# Designing an antibody Fv against a Wbl-type domain

The target site poses a mixed chemical problem. Its helices and loops place nonpolar side chains beside arginines, a lysine, a histidine, a glutamate and exposed backbone. A binder has to cover the greasy parts while offering partners to the polar groups it takes away from water.

The target is a 4Fe-4S Wbl-type domain-containing protein from Aquamicrobium defluvii, and the binder is an antibody Fv with a heavy and a light chain. Nothing here is measured: the structures are computed, and every effect on binding is a judgement drawn from a prediction model's assessment of the interface.

Target sequence: MFPVRRWPLTDLVWRQFETFDLVMELARVDMACAARMDGGKAMAEARRTCLHCQVRERCRSLLARGAHPGEVMAICPNAHFFAQCARMKDHGSAAPDGPR

Starting design: VH: EVKLHQSGAELVNPGASVKISCKAPGYTSNDKRIEWVKQRPGHGLEWIGEIYLGKGTINYNEKFKDKATFTADTSSNTAYMQLSSLTSDDSAVYYCAKDEFVYWGQGTTVTVSS VL: DIELTQSPSSMYASLGERVTITCKASQDIMVFLNWFQQKPGKSPKTLIYHADQLKDGVPSRFSGSGSGQDYSLIISSLEFEDMGIYYCLQFFNPPFTFGGGTKLELK

A model of the two together, with the target as the first chain:
Amino acid sequence: MFPVRRWPLTDLVWRQFETFDLVMELARVDMACAARMDGGKAMAEARRTCLHCQVRERCRSLLARGAHPGEVMAICPNAHFFAQCARMKDHGSAAPDGPR
Amino acid sequence: EVKLHQSGAELVNPGASVKISCKAPGYTSNDKRIEWVKQRPGHGLEWIGEIYLGKGTINYNEKFKDKATFTADTSSNTAYMQLSSLTSDDSAVYYCAKDEFVYWGQGTTVTVSS
Amino acid sequence: DIELTQSPSSMYASLGERVTITCKASQDIMVFLNWFQQKPGKSPKTLIYHADQLKDGVPSRFSGSGSGQDYSLIISSLEFEDMGIYYCLQFFNPPFTFGGGTKLELK
């Protein structure tokens, strides 16, 4: 169990996990598809790629400004992975804006 | 059903300005963006830009950045588009849209007289 | 800018026929594409959002498919009320763009 006080690399890991999830939500990625791809190896590799991302600050800045999916995908090294599981149907996840 | 209400038709002189309003319902949608679209016969539909209600963040299509000016009144959930230096090329139907273009206003016809 | 190419630009079809309208994007837009119908003098009416999601209140004879660069709108059995102009639009990356439209007329 890690102590409550965290050293900087632990904070970086948590921040990038959150960023990865925000990008998946923005791009409407089907989480079930992504988690199952290549027996889970594709997701694990994508998360490692995001952790080491050279443009992480640009990515977070775009997300904070409410950028559109294409603007984020243009710089994201995981863009190809996300596109493979782009949402084709509403899978019953709660829509933030309610029903359409 | 979400309904966007736009201001009425305008007949204006060349060189004048016009301001179109688009009122969203005061209810629960988390999408705060209003999109603006121009439609002319023979030119199809063109995205003019968008405004974020609340923050006022604006993205213009570069084609329209010197023609259109967006403002908003967050307290009334109303977006405005002003068109300036009107010419006959500005005669069109203008739509607002919301929720990633799922919901559309009824349209505002602008006619620039000769 | 992302170009959307609709095909056909116009067509005639009989009641009860299956109609397919296509929209090709100049780059991958994932599933950030909507289909809407417009009748003369009327505002756009969204049919399909995010490529394949049927909007509430739209008849089930309408469906959408596709991903990447290639998208289709399908009317399984054409009805008289389906006459009008159909458009695709992409909202993946600004500037957002529209297809040229497909005018659907009854034989």
């Amino acid at each position: 169990m890690f102590p409550v006080r965290r050293w900087p690399l632990t904070d970086l890991v948590w921040r990038q996990f959150e960023t990865f999830d925000l990008v998946m939500e923005l791009a409407r990625v089907d989480m079930a598809c992504a988690a199952r791809m290549d027996g889970g190896k594709a997701m694990a590799e994508a998360r490692r790629t995001c952790l080491h991302c050279q443009v992480r600050e640009r990515c977070r800045s775009l997300l904070a400004r409410g950028a559109h999916p294409g603007e984020v995908m243009a710089i994201c090294p995981n863009a190809h992975f996300f596109a493979q599981c782009a949402r084709m149907k509403d899978h019953g996840s709660a829509a933030p804006d309610g029903p359409r | 059903e979400v309904k966007l209400h736009q201001s009425g038709a305008e007949l204006v002189n060349p060189g004048a300005s016009v301001k179109i309003s688009c009122k969203a319902p005061g209810y629960t949608s988390n999408d705060k963006r209003i999109e603006w679209v121009k439609q002319r016969p023979g030119h199809g539909l063109e995205w003019i830009g968008e405004i974020y209600l609340g923050k006022g963040t604006i993205n213009y299509n570069e084609k329209f950045k010197d023609k259109a000016t967006f403002t908003a009144d967050t307290s009334s959930n109303t977006a405005y588009m002003q068109l300036s230096s009107l010419t006959s090329d500005d005669s069109a139907v203008y739509y607002c849209a919301k929720d990633e273009f799922v919901y559309w206003g009824q349209g505002t016809t602008v006619t620039v007289s000769s | 800018d992302i170009e959307l190419t609709q095909s056909p630009s116009s067509m005639y079809a009989s009641l009860g026929e299956r109609v397919t309208i296509t929209c090709k994007a100049s780059q991958d837009i994932m599933v950030f594409l909507n289909w809407f119908q417009q009748k003369p003098g009327k505002s756009p009416k969204t049919l399909i959002y995010h490529a394949d999601q049927l909007k509430d209140g739209v008849p089930s004879r309408f469906s959408g498919s596709g991903s990447g660069q290639d998208y289709s709108l399908i009317i399984s059995s054409l009805e008289f009320e389906d006459m009008g102009i159909y458009y695709c639009l992409q909202f993946f990356n600004p500037p957002f763009t529209f297809g040229g439209g497909t005018k659907l007329e009854l034989k």

Residues are numbered sequentially along each chain, not by an antibody scheme. At the start, both chains meet target H68, and the light chain also reaches from target A27 and R28 to the stretch around M88. Each mutant is made from, and compared with, the best design so far.

## 1. Heavy N30T

Heavy N30T is predicted to be tolerated. This CDR-H1 position makes no steady contact with the target as either asparagine or threonine, so exchanging one small polar side chain for another probably has little to act on. The starting design remains the best so far.

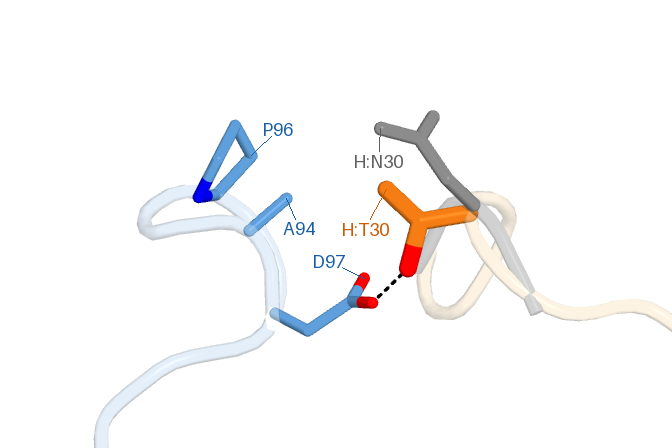
Heavy N30T with target A94, P96 and D97, the old side chain in gray, the new one in orange and the target's residues in blue. In every panel, a dashed line is a polar contact in that particular model; the text goes by what most predictions agree on, which may be fewer bonds.

## 2. Light N93R

With light N93R, predicted affinity is higher. In CDR-L3, the asparagine rests against target G70 and hydrogen-bonds to the backbone of target E71. Arginine keeps the G70 contact but gives up the hydrogen bond, while light M30 and V31 lose their packing against target A86 and R87, respectively.

These contacts do not explain the gain. A positive charge near the acidic E71 may help, although no salt bridge appears. Light R93 is carried forward.

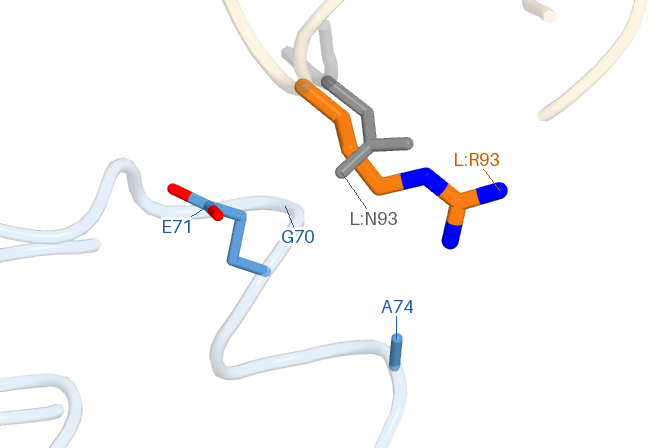
Light N93R with target G70, E71 and A74.

## 3. Light P94V

Light P94V is predicted to be damaging. The CDR-L3 proline lies against target H68 and E71, whereas valine only grazes them, and the distant contact between light D56 and target R100 also disappears. Proline's ring restricts the backbone, so it may both supply a contact surface and hold the loop in a suitable shape. The proline stays.

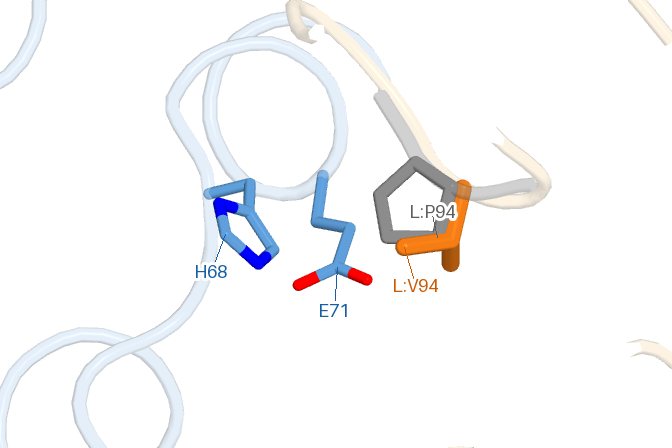
Light P94V with target H68 and E71.

## 4. Light F92L

Predicted affinity is much lower for light F92L. The phenylalanine, also in CDR-L3, covers target P69, G70 and M73, and its backbone hydrogen-bonds to that of G70. With leucine, no reliable binding arrangement emerges, so there are no new contacts to inspect. Leucine is nonpolar too, which suggests that this patch needs the size or flat face of a ring. F92 is kept.

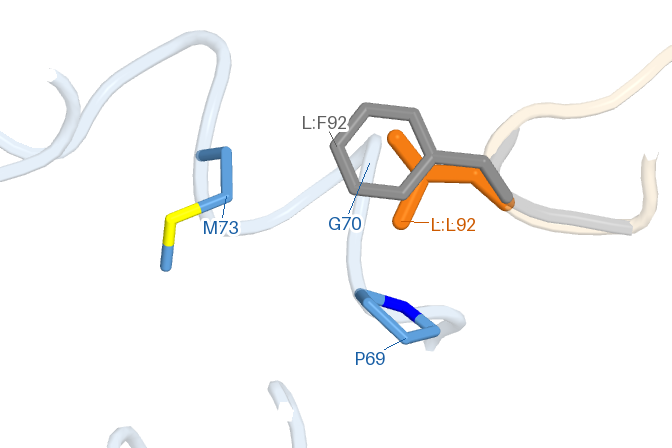
Light F92L, overlaid on the earlier design's pose, with target P69, G70 and M73.

## 5. Light F96N

Light F96N leaves predicted affinity about the same. The CDR-L3 phenylalanine sits against target H68, which the smaller, polar asparagine hardly reaches. Elsewhere, heavy Y52 gains contact with target G66, and light M30 trades target F82 for A27 and A86. Either this ring contributes little or those adjustments make up for its loss. The substitution is not adopted.

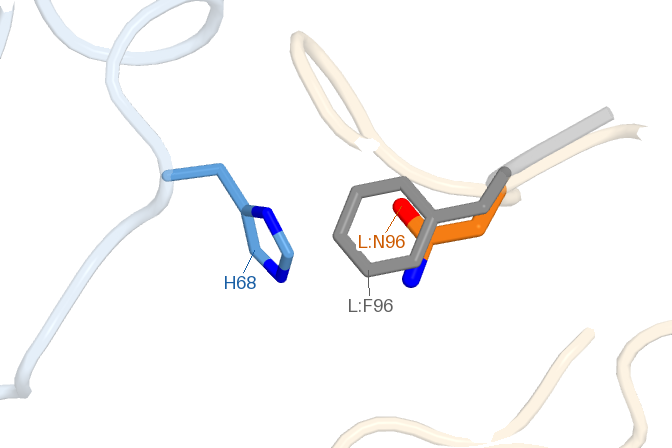
Light F96N with target H68.

## 6. Light M30L

Light M30L is predicted to be severely damaging. This CDR-L1 methionine nestles against target M73, F82 and A83, a nonpolar surface formed by helical residues. The leucine mutant cannot be placed on the target with confidence. Methionine is slender and flexible, while leucine is shorter and branched, so the likely problem is shape. The design retains M30.

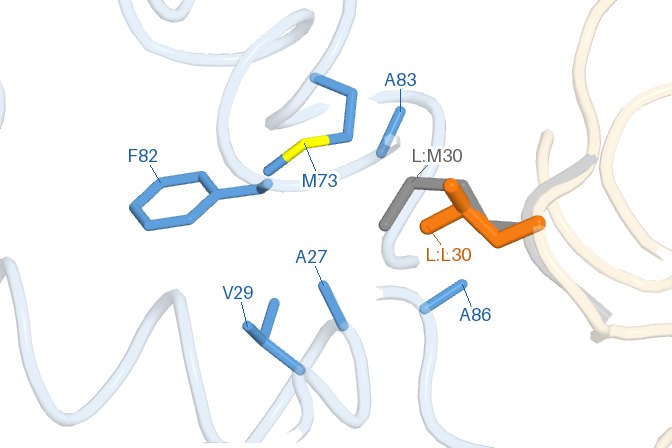
Light M30L, overlaid on the earlier design's pose, with target A27, V29, M73, F82, A83 and A86.

## 7. Light V31N

Light V31N is predicted to be advantageous. In the best design so far, this CDR-L1 valine only brushes target A86, R87 and M88. Asparagine forms a hydrogen bond to the backbone of R87, and heavy E100 gains a salt bridge with target R28.

Loops often leave backbone groups available for pairing, and an amide can use them where valine cannot. That plausibly accounts for the gain, though the salt bridge may share in it. Light N31 joins R93 in the best design so far.

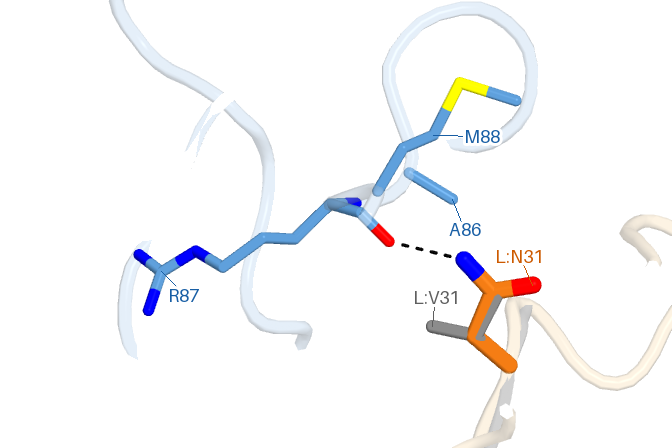
Light V31N with target A86, R87 and M88.

## 8. Light F32M

For light F32M, predicted affinity is far lower. The CDR-L1 phenylalanine packs against target A27, R28 and P69, and the methionine mutant yields no dependable model of the complex. An aromatic ring offers a broad, rigid face to proline and arginine side chains, which a flexible chain probably cannot reproduce. F32 remains.

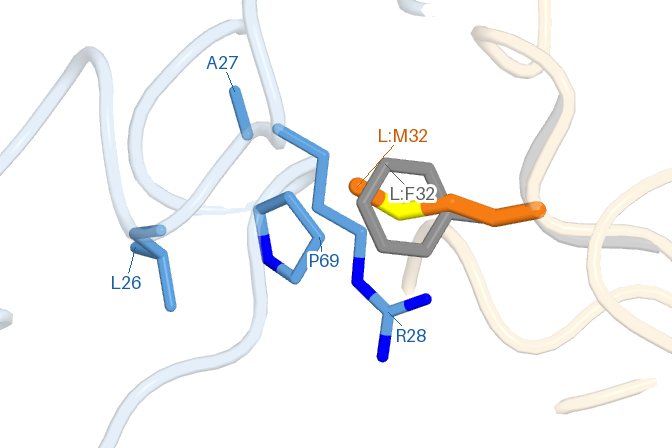
Light F32M, overlaid on the earlier design's pose, with target L26, A27, R28 and P69.

## 9. Heavy K55Y + light F92Y

Together, heavy K55Y + light F92Y give lower predicted affinity. In CDR-H2, the lysine makes only glancing contact with target A64, and its replacement makes no steady contact. Light Y92 preserves the packing on target P69, G70 and M73 and the backbone hydrogen bond to G70.

The contacts thus offer little explanation. Removing the lysine's charge or adding a hydroxyl beside a nonpolar patch could be responsible, but this mutant cannot separate the two. Neither substitution is kept.

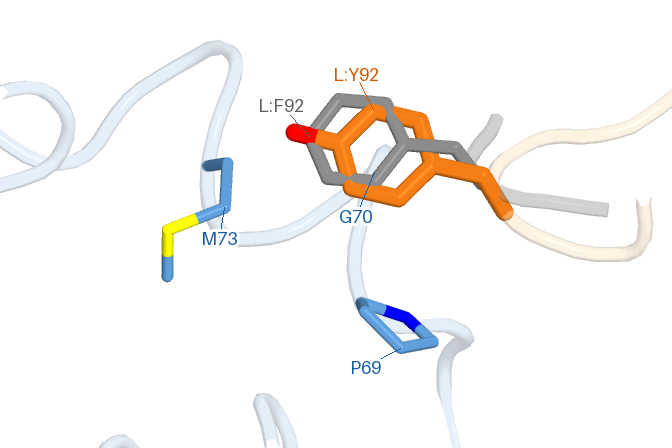
Light F92Y with target P69, G70 and M73.

## 10. Heavy E50L

Heavy E50L is predicted to be highly damaging. This CDR-H2 glutamate both touches target H68 and hydrogen-bonds to it. With leucine, the position of the Fv on the target becomes uncertain. A carboxylate can accept a hydrogen bond from the histidine ring, whereas leucine would presumably leave that polar group covered and unpaired. E50 is retained.

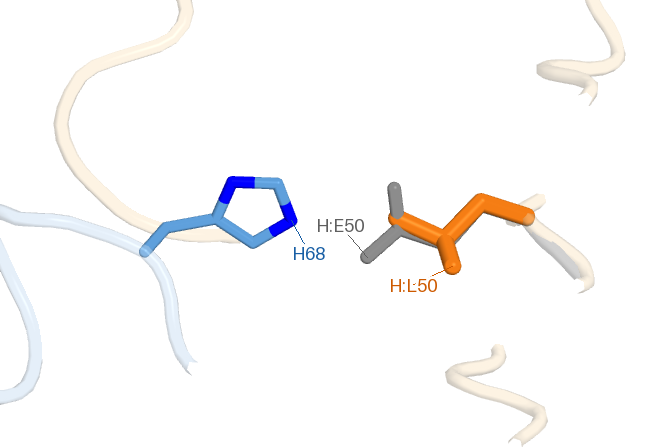
Heavy E50L, overlaid on the earlier design's pose, with target H68.

## 11. Light D52N

Predicted affinity is essentially unchanged by light D52N. The CDR-L2 aspartate skims target M88 and K89, and asparagine is similarly loose against R87, M88 and K89. Despite the basic neighbors, the negative charge seems to matter little here: lying near a lysine does not guarantee a useful ion pair. The design keeps D52.

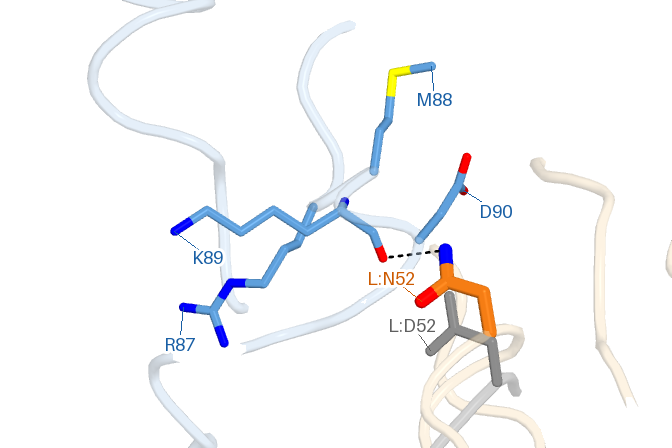
Light D52N with target R87, M88, K89 and D90.

## 12. Light F32Q

Light F32Q makes predicted affinity much lower. Glutamine replaces the ring that lies on target A27, R28 and P69, and no credible bound arrangement is found. A polar and a nonpolar flexible side chain have now given the same result, strengthening the inference that the ring's shape and area are what count. F32 stays in place.

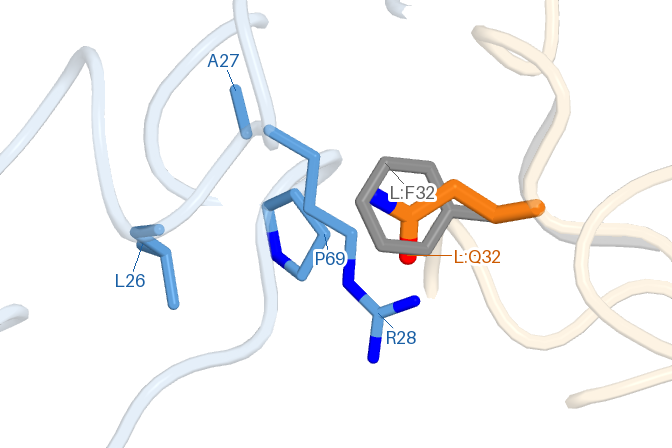
Light F32Q, overlaid on the earlier design's pose, with target L26, A27, R28 and P69.

## 13. Light F91L + F96W

The pair light F91L + F96W is predicted to be very damaging. Both positions are in CDR-L3, where F91 has marginal contact with target H68 and F96 packs against it. The mutant has no trustworthy placement on the target.

Position 96 tolerates the smaller asparagine, but tryptophan might crowd the histidine. Alternatively, F91 may support the loop from within. Neither substitution is tested alone, so the cause stays open, and both phenylalanines are kept.

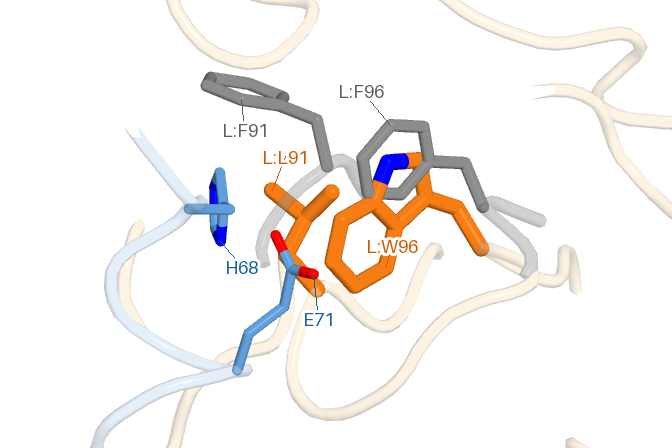
Light F91L + F96W with target H68 and E71.

## 14. Heavy I34T + light Q53E

Predicted affinity is higher with heavy I34T + light Q53E. Heavy position 34, in CDR-H1, has no steady target contact before or after. In CDR-L2, the glutamine only just reaches target K89, while glutamate forms a salt bridge with target R28. Heavy E100 loses its own bridge to that arginine.

R28 therefore changes partners, and the new pairing may be better placed. An indirect effect of the threonine cannot be excluded, so the gain belongs to the pair. Both substitutions are carried forward.

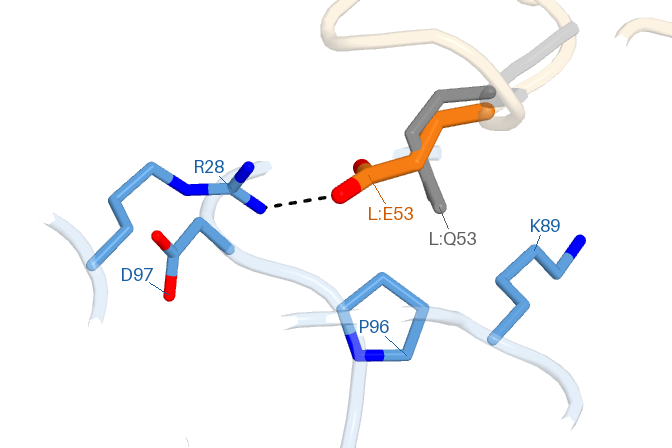
Light Q53E with target R28, K89, P96 and D97.

## 15. Light R93K

Light R93K is predicted to be tolerated. Lysine rests on target G70 just as arginine does. Their equivalence suggests that a long, positively charged side chain suits this position, with no special need for arginine's guanidinium group. R93 is retained.

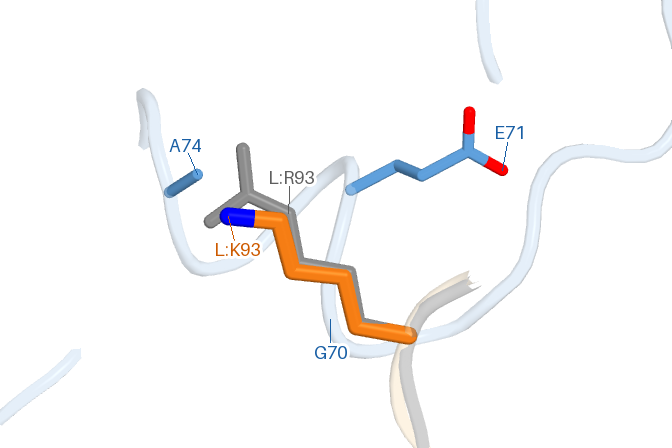
Light R93K with target G70, E71 and A74.

## What the target asks of a binder

The best design overall is mutant 14, which carries heavy I34T and light V31N + Q53E + N93R. Its predicted affinity is much higher than that of the starting design, and its interface is modelled with confidence.

Final design: VH: EVKLHQSGAELVNPGASVKISCKAPGYTSNDKRTEWVKQRPGHGLEWIGEIYLGKGTINYNEKFKDKATFTADTSSNTAYMQLSSLTSDDSAVYYCAKDEFVYWGQGTTVTVSS VL: DIELTQSPSSMYASLGERVTITCKASQDIMNFLNWFQQKPGKSPKTLIYHADELKDGVPSRFSGSGSGQDYSLIISSLEFEDMGIYYCLQFFRPPFTFGGGTKLELK

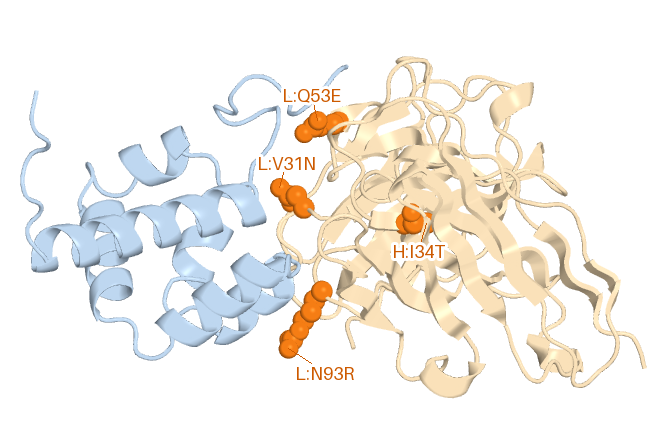
The final complex, with the target in pale blue, the binder in pale orange and the side chains that differ from the start as orange spheres.

The predictions favor a nonpolar core with closely matched shapes. Light F32 supplies a ring against target A27, R28 and P69, and light F92 supplies another against P69, G70 and M73. Flexible light M30 fits target M73, F82, A83 and A86, while rigid light P94 meets H68 and E71.

Around this core, they favor specific polar partners: heavy E50 for target H68, light N31 for the backbone of target R87, and a long basic side chain at light 93 beside target G70. Light E53 offers an acid to target R28, although its benefit is seen only together with heavy T34. In the final model, heavy R33, K55 and T57 also hydrogen-bond to the target backbone at G66, A64 and R65, respectively.

Heavy 30 and light 52 and 96 accept the single substitutions tried. The predictions argue against removing the rings at light 32 and 92, putting branched side chains at light 30 and 94, or replacing heavy E50 with a nonpolar residue. They also disfavor heavy K55Y + light F92Y and light F91L + F96W as pairs. On this surface, even a substitution that preserves hydrophobicity can carry a large predicted cost.